# Redesigning a minibinder against the anti-sigma F factor antagonist

Target, the anti-sigma F factor antagonist: MLNVECSMNNRSMIIKIQGEIDHHTSEMIREKIDKAYERYNAKNMIFDFSDILFMDSSGIGVIMGRYRNSSQKGGHVAVVHLQPQIERVFQLSGLHKIIHQFDSIDEAIKMLQ

Starting binder: MPEEVFEFFDFLEDNEDYSLAAELLEFYLIRLEEGKSPEDALKAVEEYVENSGDEELKEWFERNRDLLEKYLIAYGKFLEELKRENQ

A model of the two together, with the target as the first chain:
């Protein structure tokens, strides 16, 4: 079951994704994130993966596209609570070298100021 | 990050056949992890598509061949550079 929750904390939009990111879900995930990002006029994005179940290569595009969007505003993208089951996709894609990784949302917000 | 890598992901988001693109990207990345060069990994993608028996995939690949070859090579070279920079 997929759930995407977007909220704001200090100019950073927190994106919590519960469930799976794959080619079936990725378009809806992108649309929801993009609408919230524009509505909030956010700068940074923080992906909270604490309840992620699965991510294939479609998730690479979700994150990479949002990275571009934030970078155009001078913002940053981070991930917190990266789970073992999606670490391989992160490594294969090079995301682990592009996207900031933190242990918690509070740490991410502090470091992305 | 090279502009072609951003263009690739823009292309993927704009393409109605995103599921087909995601399949080929995953296949390509696995070949790179196995140690293939970007060029050899792309050749493997071409063979995969040819032998797939999936006419939708074949038609989509042929329609986008030049862009896919350009983008996958650029992404593969970017990934090689990332590995060298962090060793």
């Amino acid at each position: 079951m997929l759930n995407v929750e977007c909220s704001m904390n200090n100019r950073s939009m927190i994106i919590k994704i519960q469930g799976e990111i794959d080619h079936h879900t990725s378009e809806m995930i992108r649309e929801k994130i993009d609408k919230a990002y524009e509505r909030y006029n956010a700068k940074n994005m923080i992906f909270d993966f604490s309840d992620i179940l699965f991510m294939d290569s479609s998730g690479i595009g979700v994150i990479m596209g949002r990275y571009r969007n934030s970078s155009q505003k001078g913002g940053h993208v981070a991930v917190v609570h990266l789970q073992p089951q999606i670490e391989r996709v992160f490594q294969l894609s090079g995301l682990h070298k592009i996207i900031h990784q933190f242990d918690s949302i509070d740490e991410a917000i502090k470091m992305l100021q | 990050m090279p502009e072609e890598v951003f263009e690739f992901f823009d292309f993927l988001e704009d393409n109605e056949d995103y599921s087909l693109a995601a399949e080929l990207l995953e296949f390509y990345l696995i070949r790179l992890e196995e140690g293939k060069s970007p060029e050899d990994a792309l050749k493997a993608v071409e063979e995969y598509v040819e032998n797939s028996g999936d006419e939708e995939l074949k038609e989509w690949f042929e329609r986008n061949r030049d862009l896919l070859e350009k983008y996958l090579i650029a992404y593969g070279k970017f990934l090689e550079e990332l590995k060298r920079e962090n060793q």

Every structure and binding outcome described here was computed, not measured in an experiment.

## Round 1: A22L+E33R

On binder helix 2, Ala22 made a backbone hydrogen bond to target Ser57, while Glu33 paired with target Arg88 and touched Leu92. With these swaps in, the binder ended up much weaker in the prediction, and the starting design was kept. The pose shifted, with Leu22 against target Ser57 and Gln85, and Arg33 retaining only Leu92. Crowding at 22 or a positive charge near target Arg88 may have been responsible.

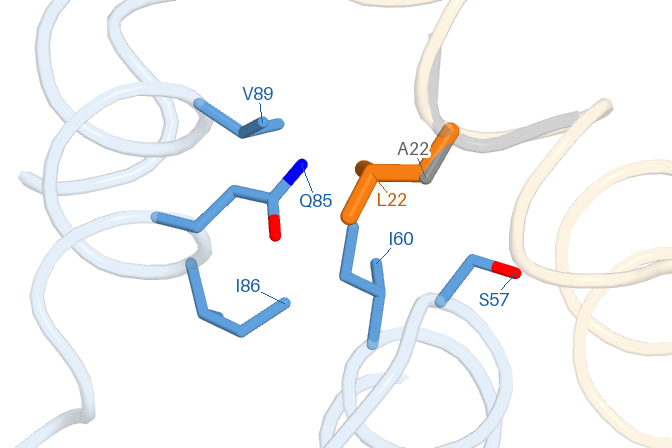
A22L near target Ser57 and Gln85, with the old binder laid onto the new pose, the old side chain gray, the new one orange and target residues blue. Here and below, any dashes link polar atoms that lie close in one sampled model; a bond that most other predictions lack is treated as absent in the text.

## Round 2: F6Y+E26Q

Binder Phe6, on helix 1, lay against target Tyr67 and Arg68; Glu26, on helix 2, grazed target Ser57. With this pair, predicted affinity fell. In a shifted pose, Tyr6 lost target Tyr67, Gln26 met target Leu92, and binder Asp10 lost its salt bridge. This round alone could not assign the loss to either swap.

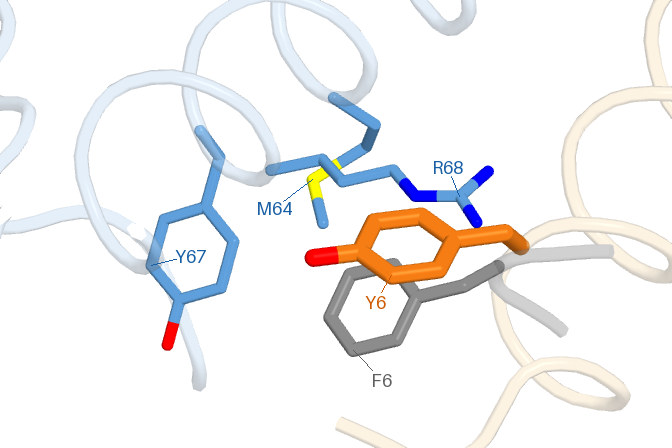
F6Y beside target Met64, Tyr67 and Arg68.

## Round 3: E13A+L79F

Binder Glu13, on helix 1, touched target Arg30 and formed a salt bridge with Arg66; Leu79, on helix 4, brushed target Leu92, Ser93 and Gly94. According to the model, the swaps likely diminished binding greatly. No reliable pose emerged. Alanine could not pair with arginine, and phenylalanine may have been too bulky.

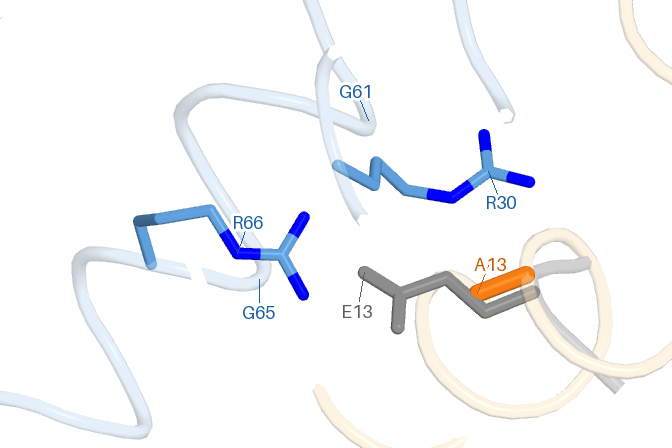
E13A laid onto the earlier pose, near target Arg30 and Arg66.

## Round 4: L29F+L82K

Binder Leu29, on helix 2, rested on target Leu92; Leu82, on helix 4, contacted target Gly94, Lys97 and Ile98. Modeling suggested that the binder lost much of its affinity. It could not be placed with confidence. Plausibly, the ring fitted poorly at 29, or the new lysine repelled target Lys97.

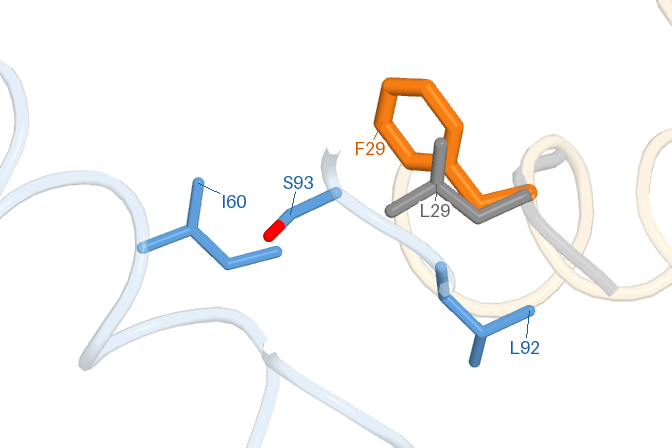
L29F laid onto the earlier pose, near target Ile60, Leu92 and Ser93.

## Round 5: D10E+K70R

Binder Asp10, on helix 1, formed a salt bridge with target Arg68; Lys70, on helix 4, had no lasting target contact. The swaps left a much weaker predicted binder. Glu10 kept the bridge and Arg70 still had no steady partner, so the contacts did not explain so large a loss.

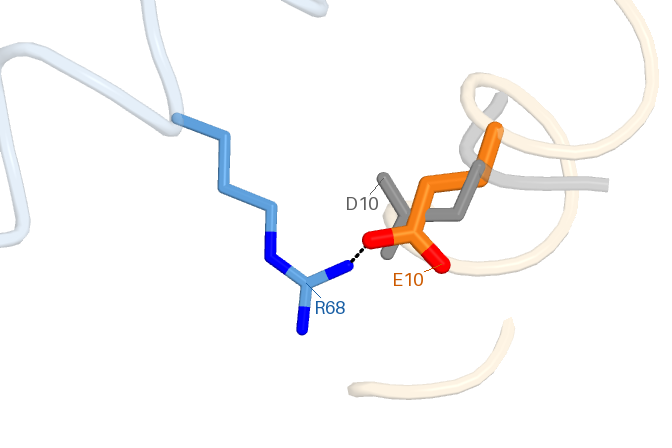
D10E beside target Arg68.

## Round 6: S19T+N86Q

Binder Ser19, on helix 2, touched target His23, and Asn86, on helix 4, touched target Lys97. With these swaps, computed affinity dropped. Thr19 lost its contact and Gln86 only skimmed the lysine. Each swap added just one carbon, suggesting that at least one site was sensitive to shape.

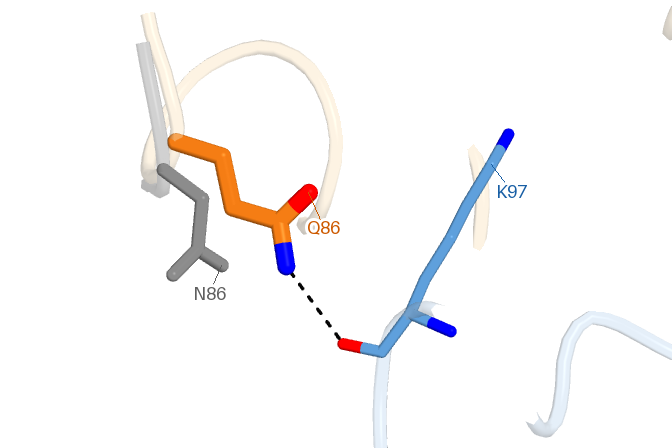
N86Q near target Lys97, with the old binder laid onto the new pose.

## Round 7: F9Y+L82Q

Binder Phe9, on helix 1, covered target Ile60, Gly61 and Met64, while Leu82 met target Gly94, Lys97 and Ile98. The model indicated that the pair likely weakened binding. Tyr9 kept the same partners, but Gln82 held only target Lys97. Both swaps brought polar groups to largely nonpolar surfaces, where shedding water probably carried a cost.

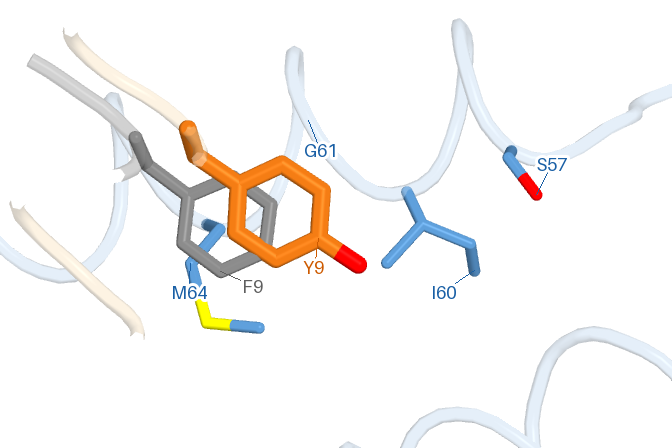
F9Y beside target Ile60, Gly61 and Met64.

## Round 8: E3Q+L29N

Binder Glu3, on helix 1, paired with target Arg68, and Leu29 leaned on target Leu92. Modeling pointed to a large loss of affinity. There was no dependable pose to inspect, but removing either the charge or the hydrophobic contact could have contributed.

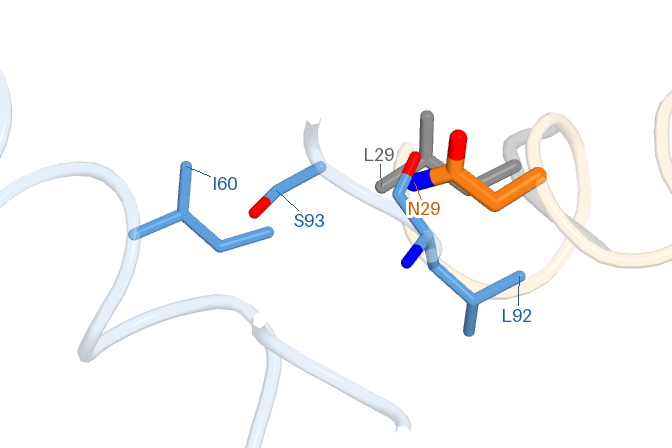
L29N laid onto the earlier pose, near target Ile60, Leu92 and Ser93.

## Round 9: L25Q

Binder Leu25, on helix 2, sat against target Ser57. With glutamine swapped in, the binder came out weaker in the model. Gln25 made no steady target contact, and binder Glu13, Ser19 and Ala22 lost interactions too. The nonpolar leucine may have helped seat the surrounding helices.

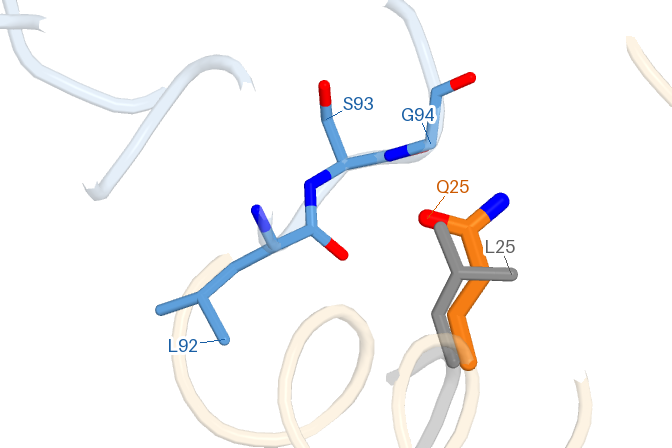
L25Q with target Leu92, Ser93 and Gly94, the old binder laid onto the new pose.

## Round 10: F9I+L79V

Binder Phe9 spanned target Ile60, Gly61 and Met64, while Leu79 lightly touched target Leu92 through Gly94. With both made smaller, predicted affinity declined, leaving the starting sequence as the best design so far. Ile9 no longer reached target Ile60, and Val79 grazed only Ser93. The smaller side chains probably filled the interface less well.

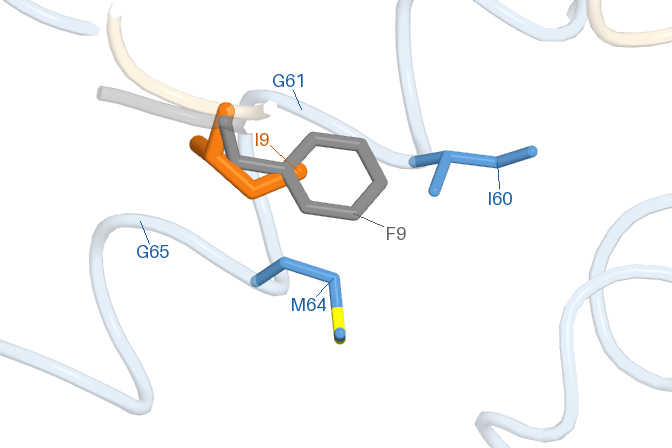
F9I beside target Ile60, Gly61 and Met64.

## Round 11: L12M+N86D

Binder Leu12, on helix 1, had no stable target contact, and Asn86 touched target Lys97. By the model's account, the pair likely enhanced binding, and it became the best design so far. Asp86 formed a salt bridge with that lysine, while Met12 found no steady partner. Charge pairing was a plausible cause, although an indirect effect of methionine could not be excluded.

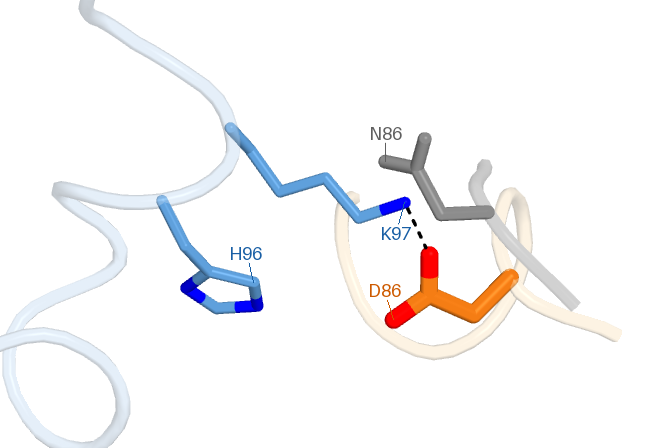
N86D beside target His96 and Lys97.

## Round 12: Y18Q+L82D

Binder Tyr18, on helix 2, now lay against target Arg30, Ser58 and Gly61 and hydrogen-bonded to the backbone of Ser58 and Val62. Binder Leu82 touched target Lys97. Modeling suggested that the swaps cost much of the affinity. Gln18 touched only target His23, while Asp82 stayed against Lys97 without a salt bridge. Losing the ring's packing and the backbone bonds probably contributed.

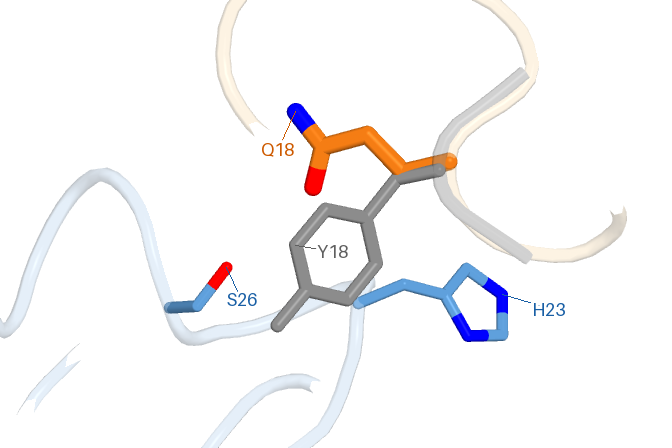
Y18Q near target His23 and Ser26, with the old binder laid onto the new pose.

## Round 13: M1Y+Y18D

Binder Met1, in the N-terminal loop, touched target Met64 and Ile98, and Tyr18 occupied its site around target Ser58. These swaps gave a far weaker predicted binder. Tyr1 added hydrogen bonds to the backbone of target Ser93 and Leu95, but Asp18 reached only His23. As in the previous round, vacating the Tyr18 site was a likely cause.

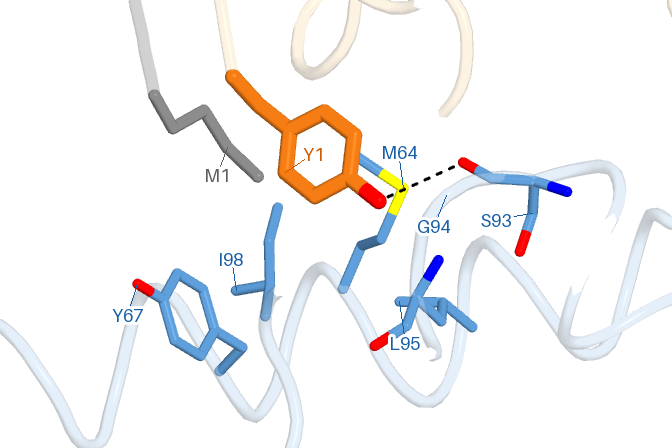
M1Y among target Met64, Ser93, Leu95 and Ile98.

## Round 14: F9T+Y18W

Binder Phe9 and Tyr18 covered neighboring patches that met at target Gly61. With both replaced, modeled affinity fell. Trp18 packed broadly and hydrogen-bonded to target Ser26 and Ser58, whereas Thr9 kept only target Met64. Retaining a ring at 18 may have made this loss milder than the previous two, though the accompanying swaps differed.

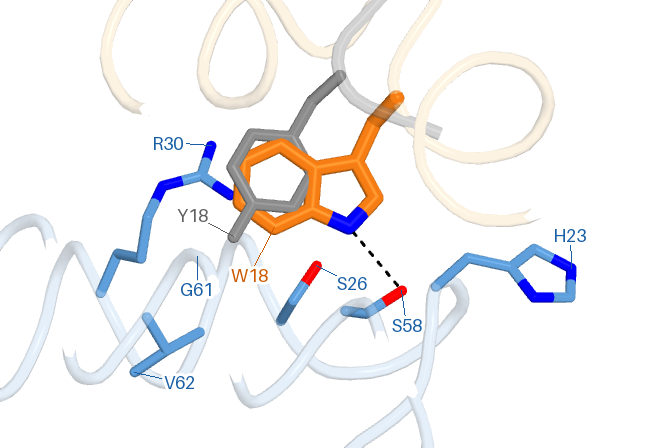
Y18W among target His23, Ser26, Arg30 and Ser58.

## Round 15: F78W

Binder Phe78, on helix 4, rested on target Ile98. The model indicated that tryptophan likely improved binding, and the swap was carried forward with L12M+N86D. Trp78 reached target Met64 and Gly94 as well as Ile98. This gain belonged to a single swap, probably because the larger ring covered more nonpolar surface.

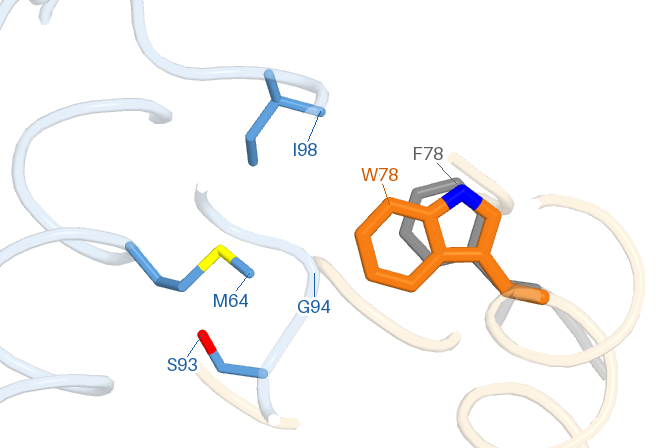
F78W beside target Met64, Gly94 and Ile98.

## Round 16: E33A+L82I

Binder Glu33 paired with target Arg88 and touched Leu92, while binder Leu82 contacted target Lys97. Modeling suggested that the binder gained affinity, making this the best design so far. Ala33 kept target Leu92 without the salt bridge, and Ile82 kept Lys97. Binder Trp78 lost target Met64 and Ile98, while Met1 regained the latter. The contacts did not clearly explain the gain, but the bridge appeared dispensable.

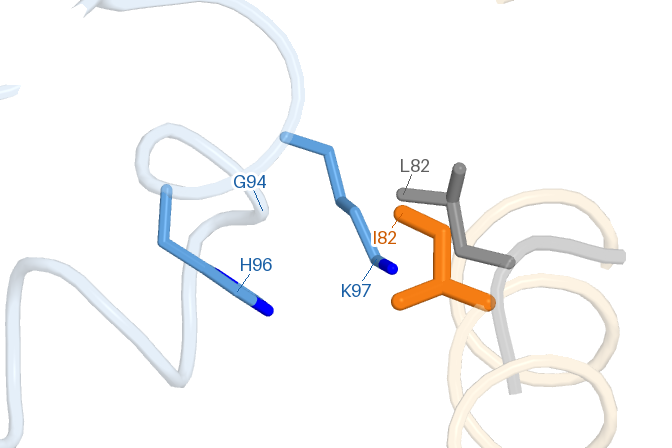
L82I beside target Gly94, His96 and Lys97.

## Round 17: F6Y

Binder Phe6 still lay against target Tyr67 and Arg68. With tyrosine swapped in, predicted binding was about equal to that of the best design so far, which was retained. Tyr6 kept both partners, so the hydroxyl seemed tolerated. This cast suspicion on E26Q in round 2, although the surrounding sequence had since changed.

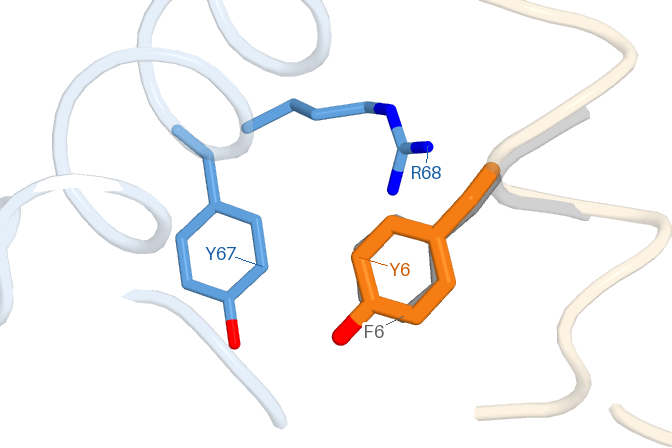
F6Y beside target Tyr67 and Arg68.

## Round 18: V5I+E16G

Binder Val5, on helix 1, grazed target Met64; Glu16, in a loop, had no persistent target contact. With these swaps, predicted affinity went down. Ile5 still only grazed the methionine and Gly16 gained no partner, so their contacts offered no explanation. Glycine may have loosened the loop leading to binder Tyr18.

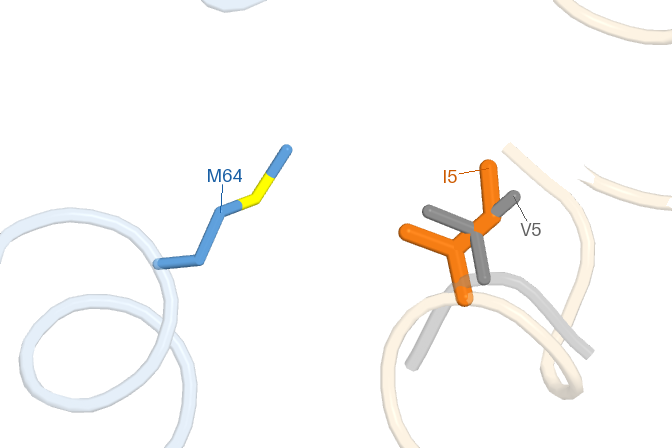
V5I beside target Met64.

## Round 19: A22S+Y28E

On binder helix 2, Ala22 made a backbone hydrogen bond to target Ser57 and touched Ser58; Tyr28 had no regular target contact. According to the model, the pair likely reduced binding sharply. Ser22 moved to target His23, Glu28 gained no partner, and binder Tyr18 lost target Arg30 and Ser58. Either a larger side chain at 22 or disturbed packing around 28 might have displaced the helix.

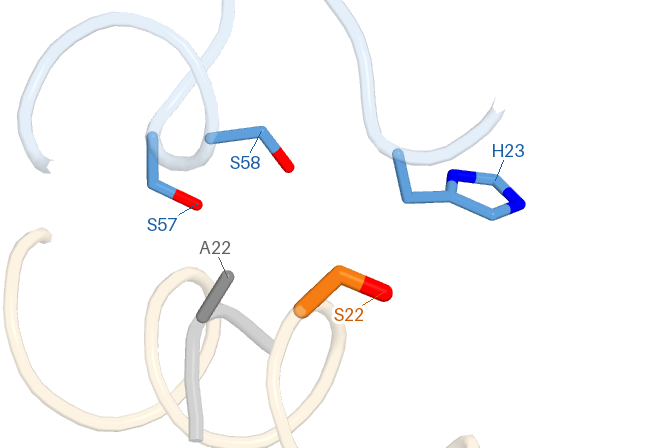
A22S near target His23, Ser57 and Ser58.

## The final design: L12M+E33A+F78W+L82I+N86D

The best design overall came from round 16. It was predicted to bind far better than the starting binder, with a confidently modeled interface.

Final binder: MPEEVFEFFDFMEDNEDYSLAAELLEFYLIRLAEGKSPEDALKAVEEYVENSGDEELKEWFERNRDLLEKYLIAYGKWLEEIKREDQ

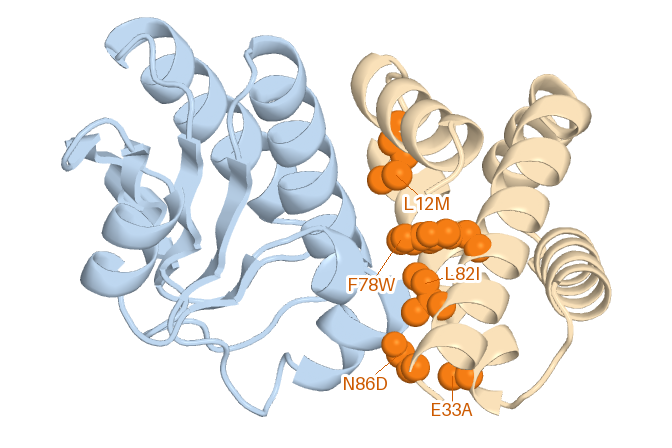
The final complex, with the target pale blue, the binder pale orange and side chains changed from the start as orange spheres.

## What this target wants from a binder

The predictions favored aromatic side chains over the target surface around Gly61: binder Phe9 against target Ile60 and Met64, and binder Tyr18 bonding to the backbone of target Ser58 and Val62. Every replacement of either fared worse, though always alongside another swap. Binder position 6 accepted phenylalanine or tyrosine, and tryptophan at 78 gave the only gain traced to a single swap.

Around this core, the favored design set acids against the target's basic residues: binder Glu3 and Asp10 with target Arg68, Glu13 with target Arg30 and Arg66, and Asp86 with target Lys97. Target Arg88 needed no such partner at binder position 33, where alanine served. Elsewhere on the binder, the predictions favored a small alanine at 22, leucines at 25 and 29, and isoleucine or leucine at 82. Binder Glu26 hydrogen-bonded to target Ser57, and Tyr75, which was never varied, to the backbone of target Ser93.

The predictions argued against removing the rings at binder positions 9 and 18, neutralizing the acids of helix 1, or placing polar side chains at 25, 29 or 82. Of these cautions, only the one at 25 rested on an isolated swap.